# An antibody Fv against a thioredoxin-like fold domain-containing protein

Target, a thioredoxin-like fold domain-containing protein: MTNIKILTMPGCAHCPEAKELAFKMKEEMPDLMVEVIDVSKHPEVAVQYQLMSAPGIVVNDKLEWAGGVPKENDLREKLKSY

Starting Fv, with heavy (HC) and light (LC) chains each numbered sequentially: VH: QVQLQQSGAELVKPGASVKLSCKASGYTFTNYELYWVKQRPGQGLEWIGEIFPQDGDTNFNEKFKSKATLTVDKSSSTAYMQLSSLTSEDSAVYYCTRQNQGTYWGQGTLVTVSA VL: DIQMTQSPASLSVSVGETVTITCRASENIYNWLAWYQQKQGKSPQLLVYAASNLADGVPSRFSGSGSGTQYSLKINSLQSEDFGSYYCQHGRKTPHTFGGGTKLEIK

Predicted starting complex, target first:
Amino acid sequence: MTNIKILTMPGCAHCPEAKELAFKMKEEMPDLMVEVIDVSKHPEVAVQYQLMSAPGIVVNDKLEWAGGVPKENDLREKLKSY
Amino acid sequence: QVQLQQSGAELVKPGASVKLSCKASGYTFTNYELYWVKQRPGQGLEWIGEIFPQDGDTNFNEKFKSKATLTVDKSSSTAYMQLSSLTSEDSAVYYCTRQNQGTYWGQGTLVTVSA
Amino acid sequence: DIQMTQSPASLSVSVGETVTITCRASENIYNWLAWYQQKQGKSPQLLVYAASNLADGVPSRFSGSGSGTQYSLKINSLQSEDFGSYYCQHGRKTPHTFGGGTKLEIK
């Protein structure tokens, strides 16, 4: 089962776009597990992935993008590679 | 293993421009922000700006907004910083750095602006 | 912009002493605070991330603490290899500014 986590911070400019993209992938792939995690409330998650700027895009426990939002096709291909 | 390899030292005249490079290896270049940092001799670190290589999106410290231009070449996994209208205040070591999922710094590029 | 006020600017201490360096942010940075060590002529090296987590390979005599706007780096039982410069940096939002630095000199 493929899992995506969107790691967010309050006031993060690109975090809304990252969340929207993840939920769009959920619509295309109903078995996709999507989590949105506010790391100001869950700092242990930012520690786990050594994230130092939002957003973080985690796919199956690997931080795949950090500090910006992937292109839709790149995210789709990454998710389908599992 | 992640490496950031920077271009060699530059000796330039006031008023000129210089373009510094930072070649990344060991990771997917497009997926992680790169930062540029300035350090004048004997002084502290200053954050210049950042670039997200996938789309070229940038953010700058306002102090450097008219001084620095950040670009990338995705095909060569190389980031560039151009410094314009150089003055003696621009004499410094310049670093590129990736600071998500581990922290990696280039070795630095010395720029000397001398009349 | 978030201002990072780091103190002291310099410190002369003996091996074996305990040192505390502080950074104050002008607004809440939600523990997105890193500490770096820089030896003369070298690139900075990460010591602490997320305010209190030691980077791989960093000796346990280093520790970070703090929350909100107040953060500290503590070095217990200082060793001769610990001299150099120390910087904090926040990652809360752009620009990701550094503190002014602390030059740690061994007496």

All structures and binding effects described here, however plausible, were computed rather than measured.

## The heavy-chain loops

The first variant carried HC Gln101Thr. The glutamine had touched target Leu63 and shared a backbone-to-backbone hydrogen bond with target Gln50. Applied to the starting design, the substitution was predicted to disfavor binding. Threonine still reached Leu63 but bonded to the backbone of target Tyr49 instead, suggesting that its branched side chain disturbed a useful main-chain pairing.

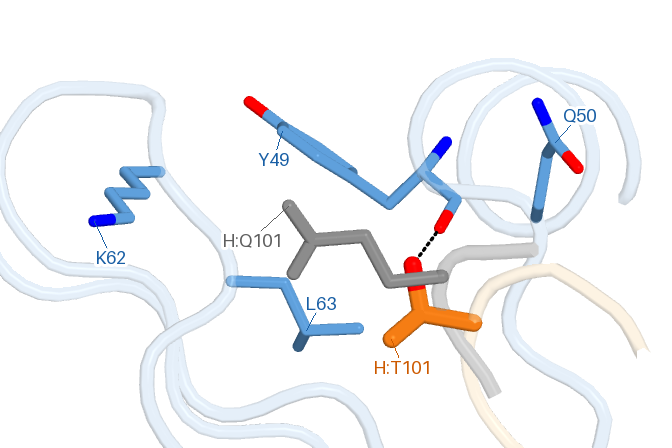
HC Gln101Thr near target Tyr49, Gln50 and Leu63, with the old side chain gray, the new one orange and target residues blue. Only one of the repeated predictions is pictured each time, with dashes for its possible hydrogen bonds; the discussion ignores those that don't recur across predictions.

HC Tyr32Phe and HC Phe52Trp came together. The tyrosine had touched target Ala66 and hydrogen-bonded to the Leu63 backbone, while the phenylalanine lay along target Gly67, Gly68 and Val69. The predicted effect was strongly favorable, and this variant became the parent. Phe32 gave up the hydrogen bond but rested against Leu63 and Ala66. Trp52 extended its coverage to target Trp65 and Ala66 and bonded to the Val69 backbone. Glycines leave the main chain exposed, which probably suits a broad ring with a hydrogen-bond donor, although the substitutions were not separated.

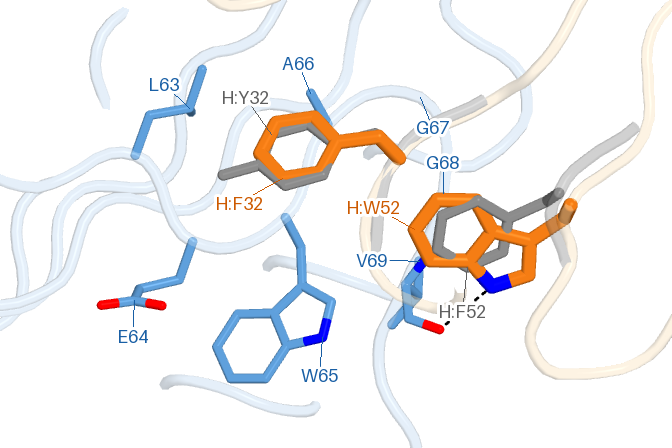
HC Phe52Trp and HC Tyr32Phe beside target Leu63 through Val69.

HC Gly102Tyr replaced a residue whose backbone bonded to target Gln50. In the model, the change seemed to hurt. That bond survived, but the ring found no partner, and HC Gln101 lost a bond to the target Leu63 backbone. The loop may have needed glycine's flexibility.

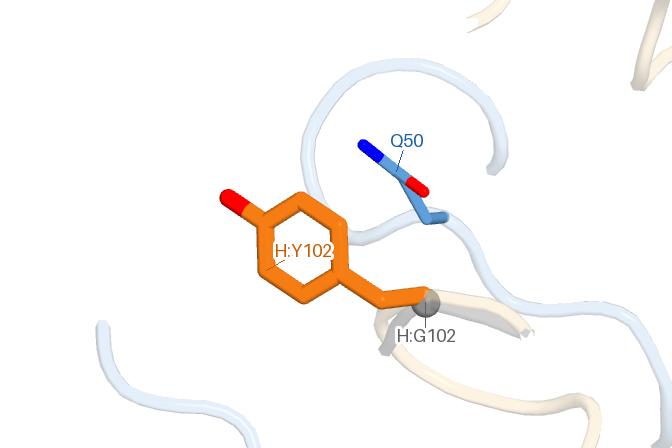
HC Gly102Tyr beside target Gln50.

## The edges of the site

HC Thr103Asp was paired with LC Asn53Arg. The threonine had grazed target Met52, and the asparagine had rested on target Val47. Applied to the parent, the pair weakened predicted binding. Aspartate only brushed target Gln50, and arginine stayed on Val47. Neither new charge found a counterpart, so either may have shed water without compensation.

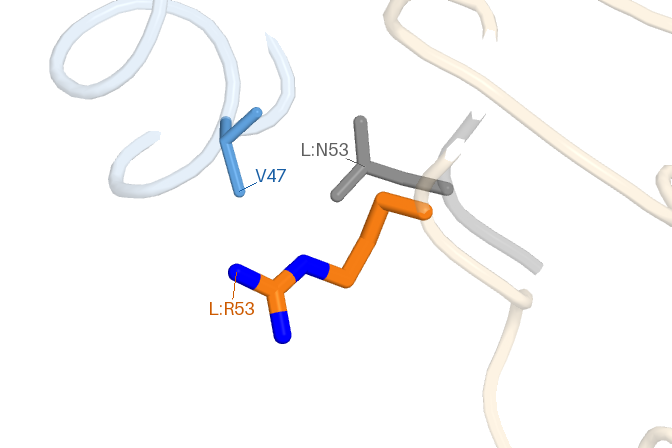
LC Asn53Arg beside target Val47.

The next variant combined HC Gln54Gly and LC Tyr30Asn. The glutamine had touched target Pro70 and Lys71, bonding to the latter's backbone, and the tyrosine had contacted target Met9 and Ser40. The computed verdict was neutral, and the parent stayed. Glycine scarcely reached Lys71 and asparagine kept only Ser40, so the lost contacts probably contributed little.

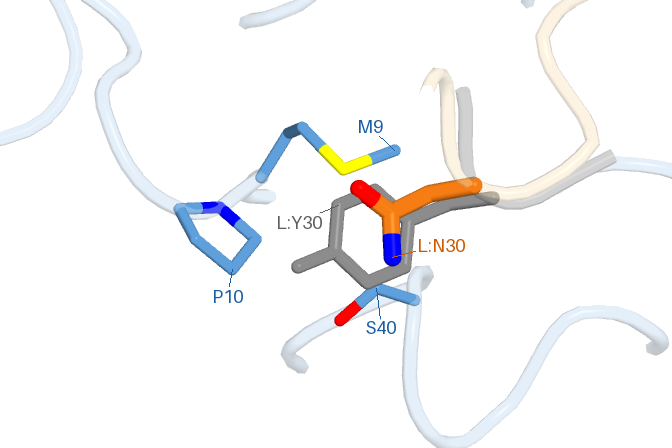
LC Tyr30Asn near target Met9, Pro10 and Ser40.

## Around target Met52 and Ala66

HC Gln99Ile altered a residue lying against target Met52. The change was predicted to help and was carried forward. Isoleucine kept the contact, and LC Tyr49 now reached Met52 too, although HC Tyr35 lost its hydrogen bond to target Ser53. A hydrocarbon side chain probably suited the nonpolar methionine better than an amide did.

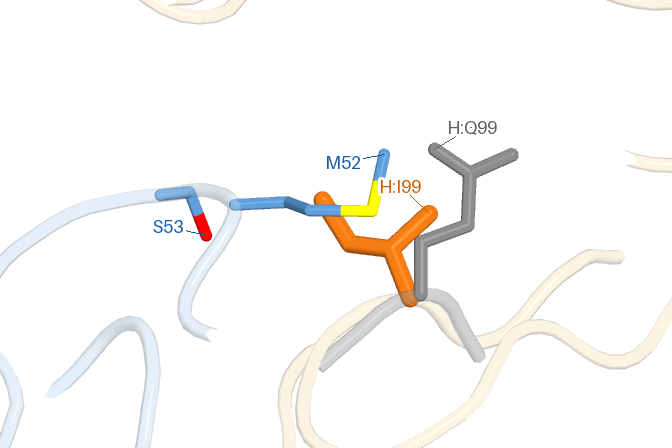
HC Gln99Ile near target Met52 and Ser53.

HC Asn31Tyr was combined with HC Tyr35Gln. The asparagine had touched target Trp65 and hydrogen-bonded to it and to the backbones of Glu64 and Ala66, whereas Tyr35 only skimmed target Ser53. Together the substitutions disfavored modelled binding. Tyr31 retained the Trp65 contact and the Ala66 pairing but lost the other bonds, and Gln35 made no lasting contact. Losing the amide's bonds was the likelier cause.

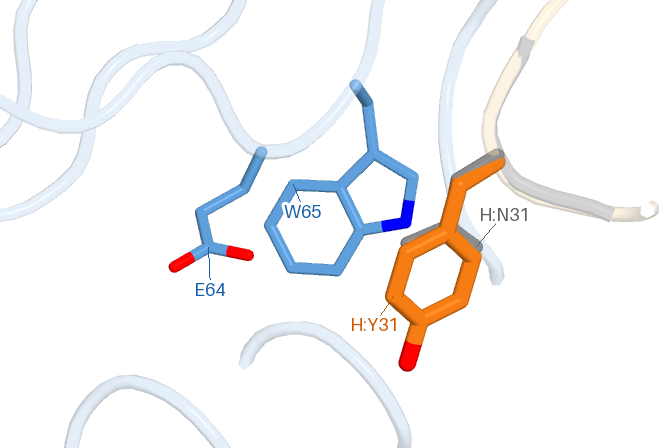
HC Asn31Tyr beside target Glu64 and Trp65.

HC Phe32Ile accompanied LC Gly91Asp. The phenylalanine had rested on target Ala66, and the glycine had lain just within reach of target Met52 and Ser53. The predicted effect was strongly unfavorable. Isoleucine hardly met Ala66, aspartate pressed against Met52, and HC Asn100 lost a bond to Ser53. Removing the ring and placing a charge against methionine could each have contributed.

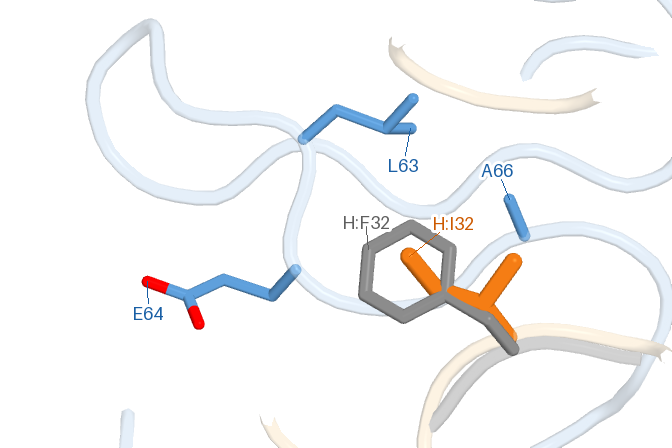
HC Phe32Ile near target Leu63, Glu64 and Ala66.

## The Met9 loop and other aromatic contacts

LC Arg92Tyr replaced a residue that touched target Met9 and Pro10 and bonded to the Pro10 backbone. The change seemed to do little to predicted binding and was not kept. Tyrosine lost the bond but covered both residues and target Gly11, apparently an even exchange.

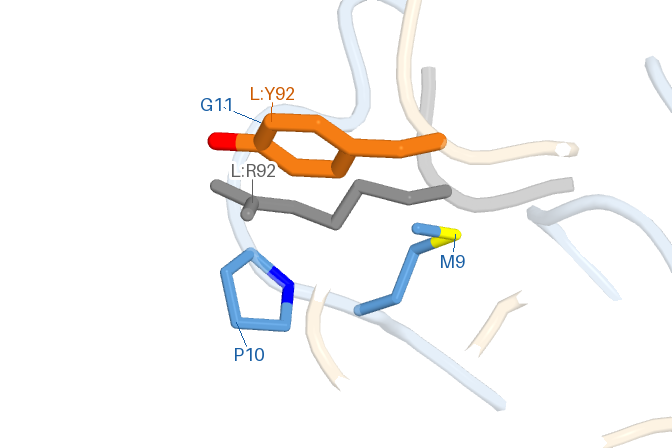
LC Arg92Tyr beside target Met9, Pro10 and Gly11.

HC Phe32Ser, made alone, removed the ring resting on target Ala66. The substitution was computed to disfavor binding. Serine only grazed Ala66, which suggested that the ring supplied useful nonpolar cover.

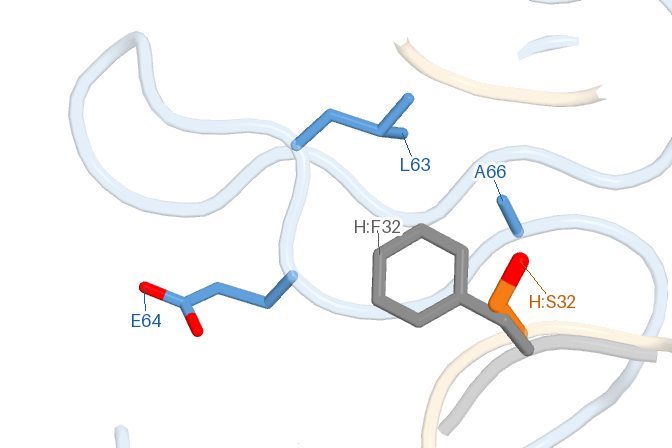
HC Phe32Ser near target Leu63, Glu64 and Ala66.

LC Arg92Tyr returned alongside LC Tyr49Lys, a framework substitution. The arginine had engaged target Met9 and Pro10, and Tyr49 had spanned target Val47, Gln50 and Met52. The prediction was neutral, leaving the parent in place. Tyr92 again reached Gly11, this time keeping the Pro10 backbone bond, while lysine retained only Met52. The ring at LC 49 thus appeared dispensable in this combination.

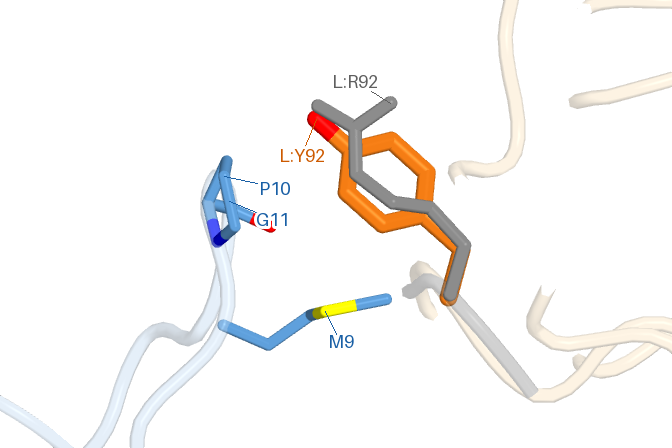
LC Arg92Tyr with target Met9, Pro10 and Gly11.

## Target Ser53 and the glycine pair

HC Asn100Glu changed a residue that touched target Ala66 and hydrogen-bonded to the Ser53 side chain and the Met52 and Ser53 backbones. In the prediction, the change hurt badly. Glutamate kept these interactions and also pressed on target Leu51 and Met52, but HC Glu33 lost its bond to Ser53. A longer, charged side chain was probably costly to bury, especially with another glutamate nearby.

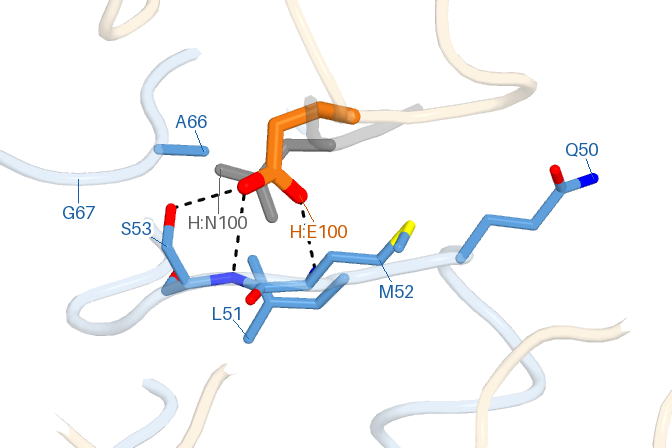
HC Asn100Glu among target Leu51, Met52, Ser53 and Ala66.

HC Trp52Tyr was joined by HC Asn100Ser. The tryptophan had covered target Trp65 through Val69, and the asparagine had bonded to target Met52 and Ser53. Applied to the parent, the pair strongly disfavored predicted binding. Tyrosine kept the Val69 bond but covered only Gly68 and Val69. Serine retained backbone pairing but lost the bond to the Ser53 side chain, and HC Gln101 lost its pairing with target Gln50. Any of these losses may have mattered.

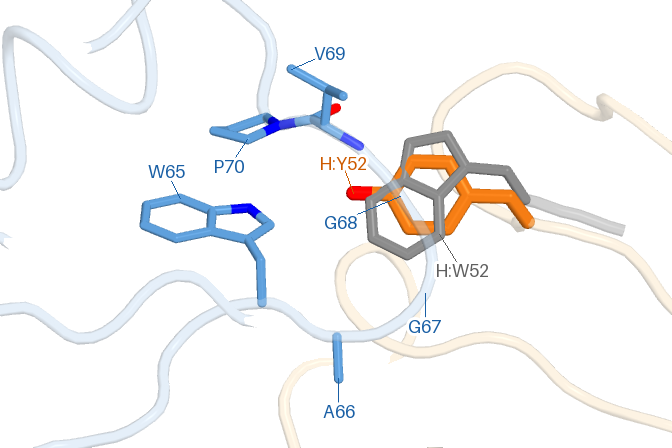
HC Trp52Tyr along target Trp65 through Pro70.

HC Tyr35Ile and LC Arg92Lys replaced, respectively, a faint contact with target Ser53 and a hold on target Met9 and Pro10. The computed effect was neutral, and neither was kept. Isoleucine had no persistent partner, and lysine lost the Pro10 bond and only brushed that loop. Both positions appeared tolerant.

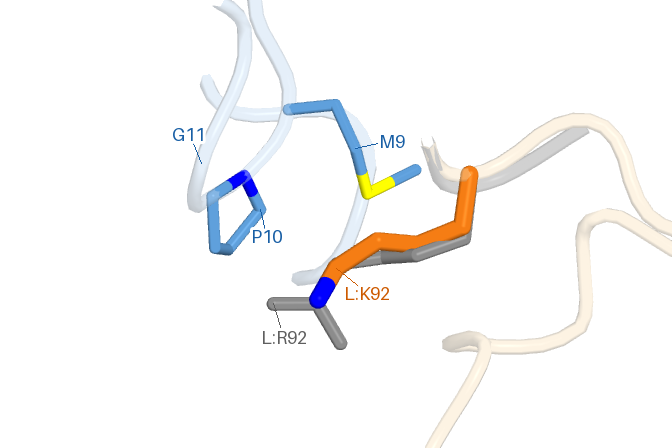
LC Arg92Lys near target Met9, Pro10 and Gly11.

HC Trp52Ile, made alone, removed the indole spanning target Trp65 through Val69. The modelled change did substantial harm. Isoleucine touched only target His14 and Gly68 and had no side-chain donor for the Val69 backbone, supporting the inference that this stretch rewarded a broad, flat donor.

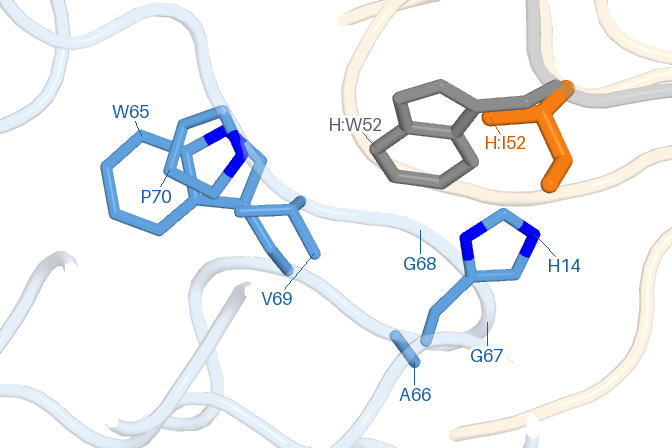
HC Trp52Ile near target His14 and Trp65 through Pro70.

## The Gln50–Met52 loop

HC Gln101Gly was paired with LC Trp32Met. The glutamine had touched target Leu63 and paired with the Gln50 backbone. The tryptophan had contacted target Met9, Val39, Ala46 and Leu51 through Ala54. The pair was predicted to favor binding and became the parent. Unlike the earlier threonine, glycine preserved the Gln50 pairing, while methionine touched only target Met9 and Met52. HC Phe32 gained contact with target Glu64. The smaller contact area did not explain the improvement, and neither substitution could be credited alone.

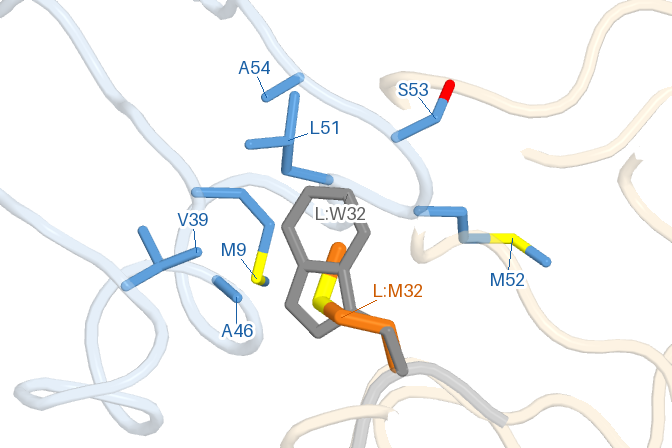
LC Trp32Met near target Met9, Val39, Ala46 and Leu51 through Ala54.

## What the target asks of a binder

The best design carried HC Tyr32Phe, Phe52Trp, Gln99Ile and Gln101Gly with LC Trp32Met. It had a confidently modelled interface and far better predicted binding than the starting Fv.

Its sequence: VH: QVQLQQSGAELVKPGASVKLSCKASGYTFTNFELYWVKQRPGQGLEWIGEIWPQDGDTNFNEKFKSKATLTVDKSSSTAYMQLSSLTSEDSAVYYCTRINGGTYWGQGTLVTVSA VL: DIQMTQSPASLSVSVGETVTITCRASENIYNMLAWYQQKQGKSPQLLVYAASNLADGVPSRFSGSGSGTQYSLKINSLQSEDFGSYYCQHGRKTPHTFGGGTKLEIK

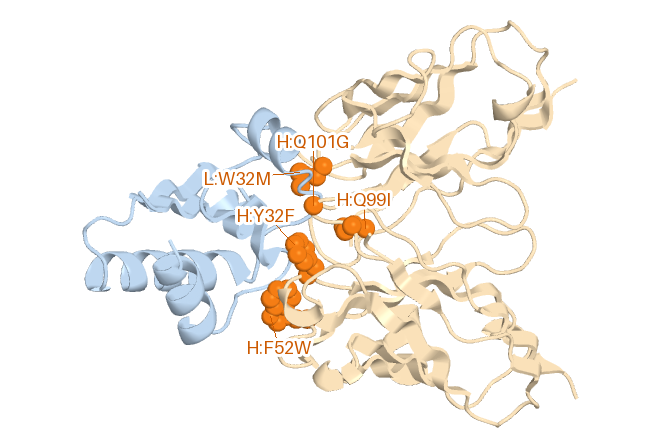
The final complex, with the target pale blue, the binder pale orange and side chains that differ from the start as orange spheres.

The predictions favored tryptophan at HC 52 across target Trp65 through Val69, phenylalanine at HC 32 over target Ala66, and nonpolar isoleucine at HC 99 against target Met52. They favored a neutral amide at HC 100 for target Ser53, and probably another at HC 31 for target Glu64 and Trp65. Backbone bonds to target Gln50 appeared worth preserving, with glycine at HC 102 and with glycine at HC 101 in combination with methionine at LC 32.

LC 92 tolerated change, as did HC 35, HC 54, LC 30 and LC 49 in certain pairings. The predictions argued against shrinking the rings at HC 32 and 52, placing threonine at HC 101 or tyrosine at HC 102, and introducing unpartnered acidic side chains near target Met52 and Ser53.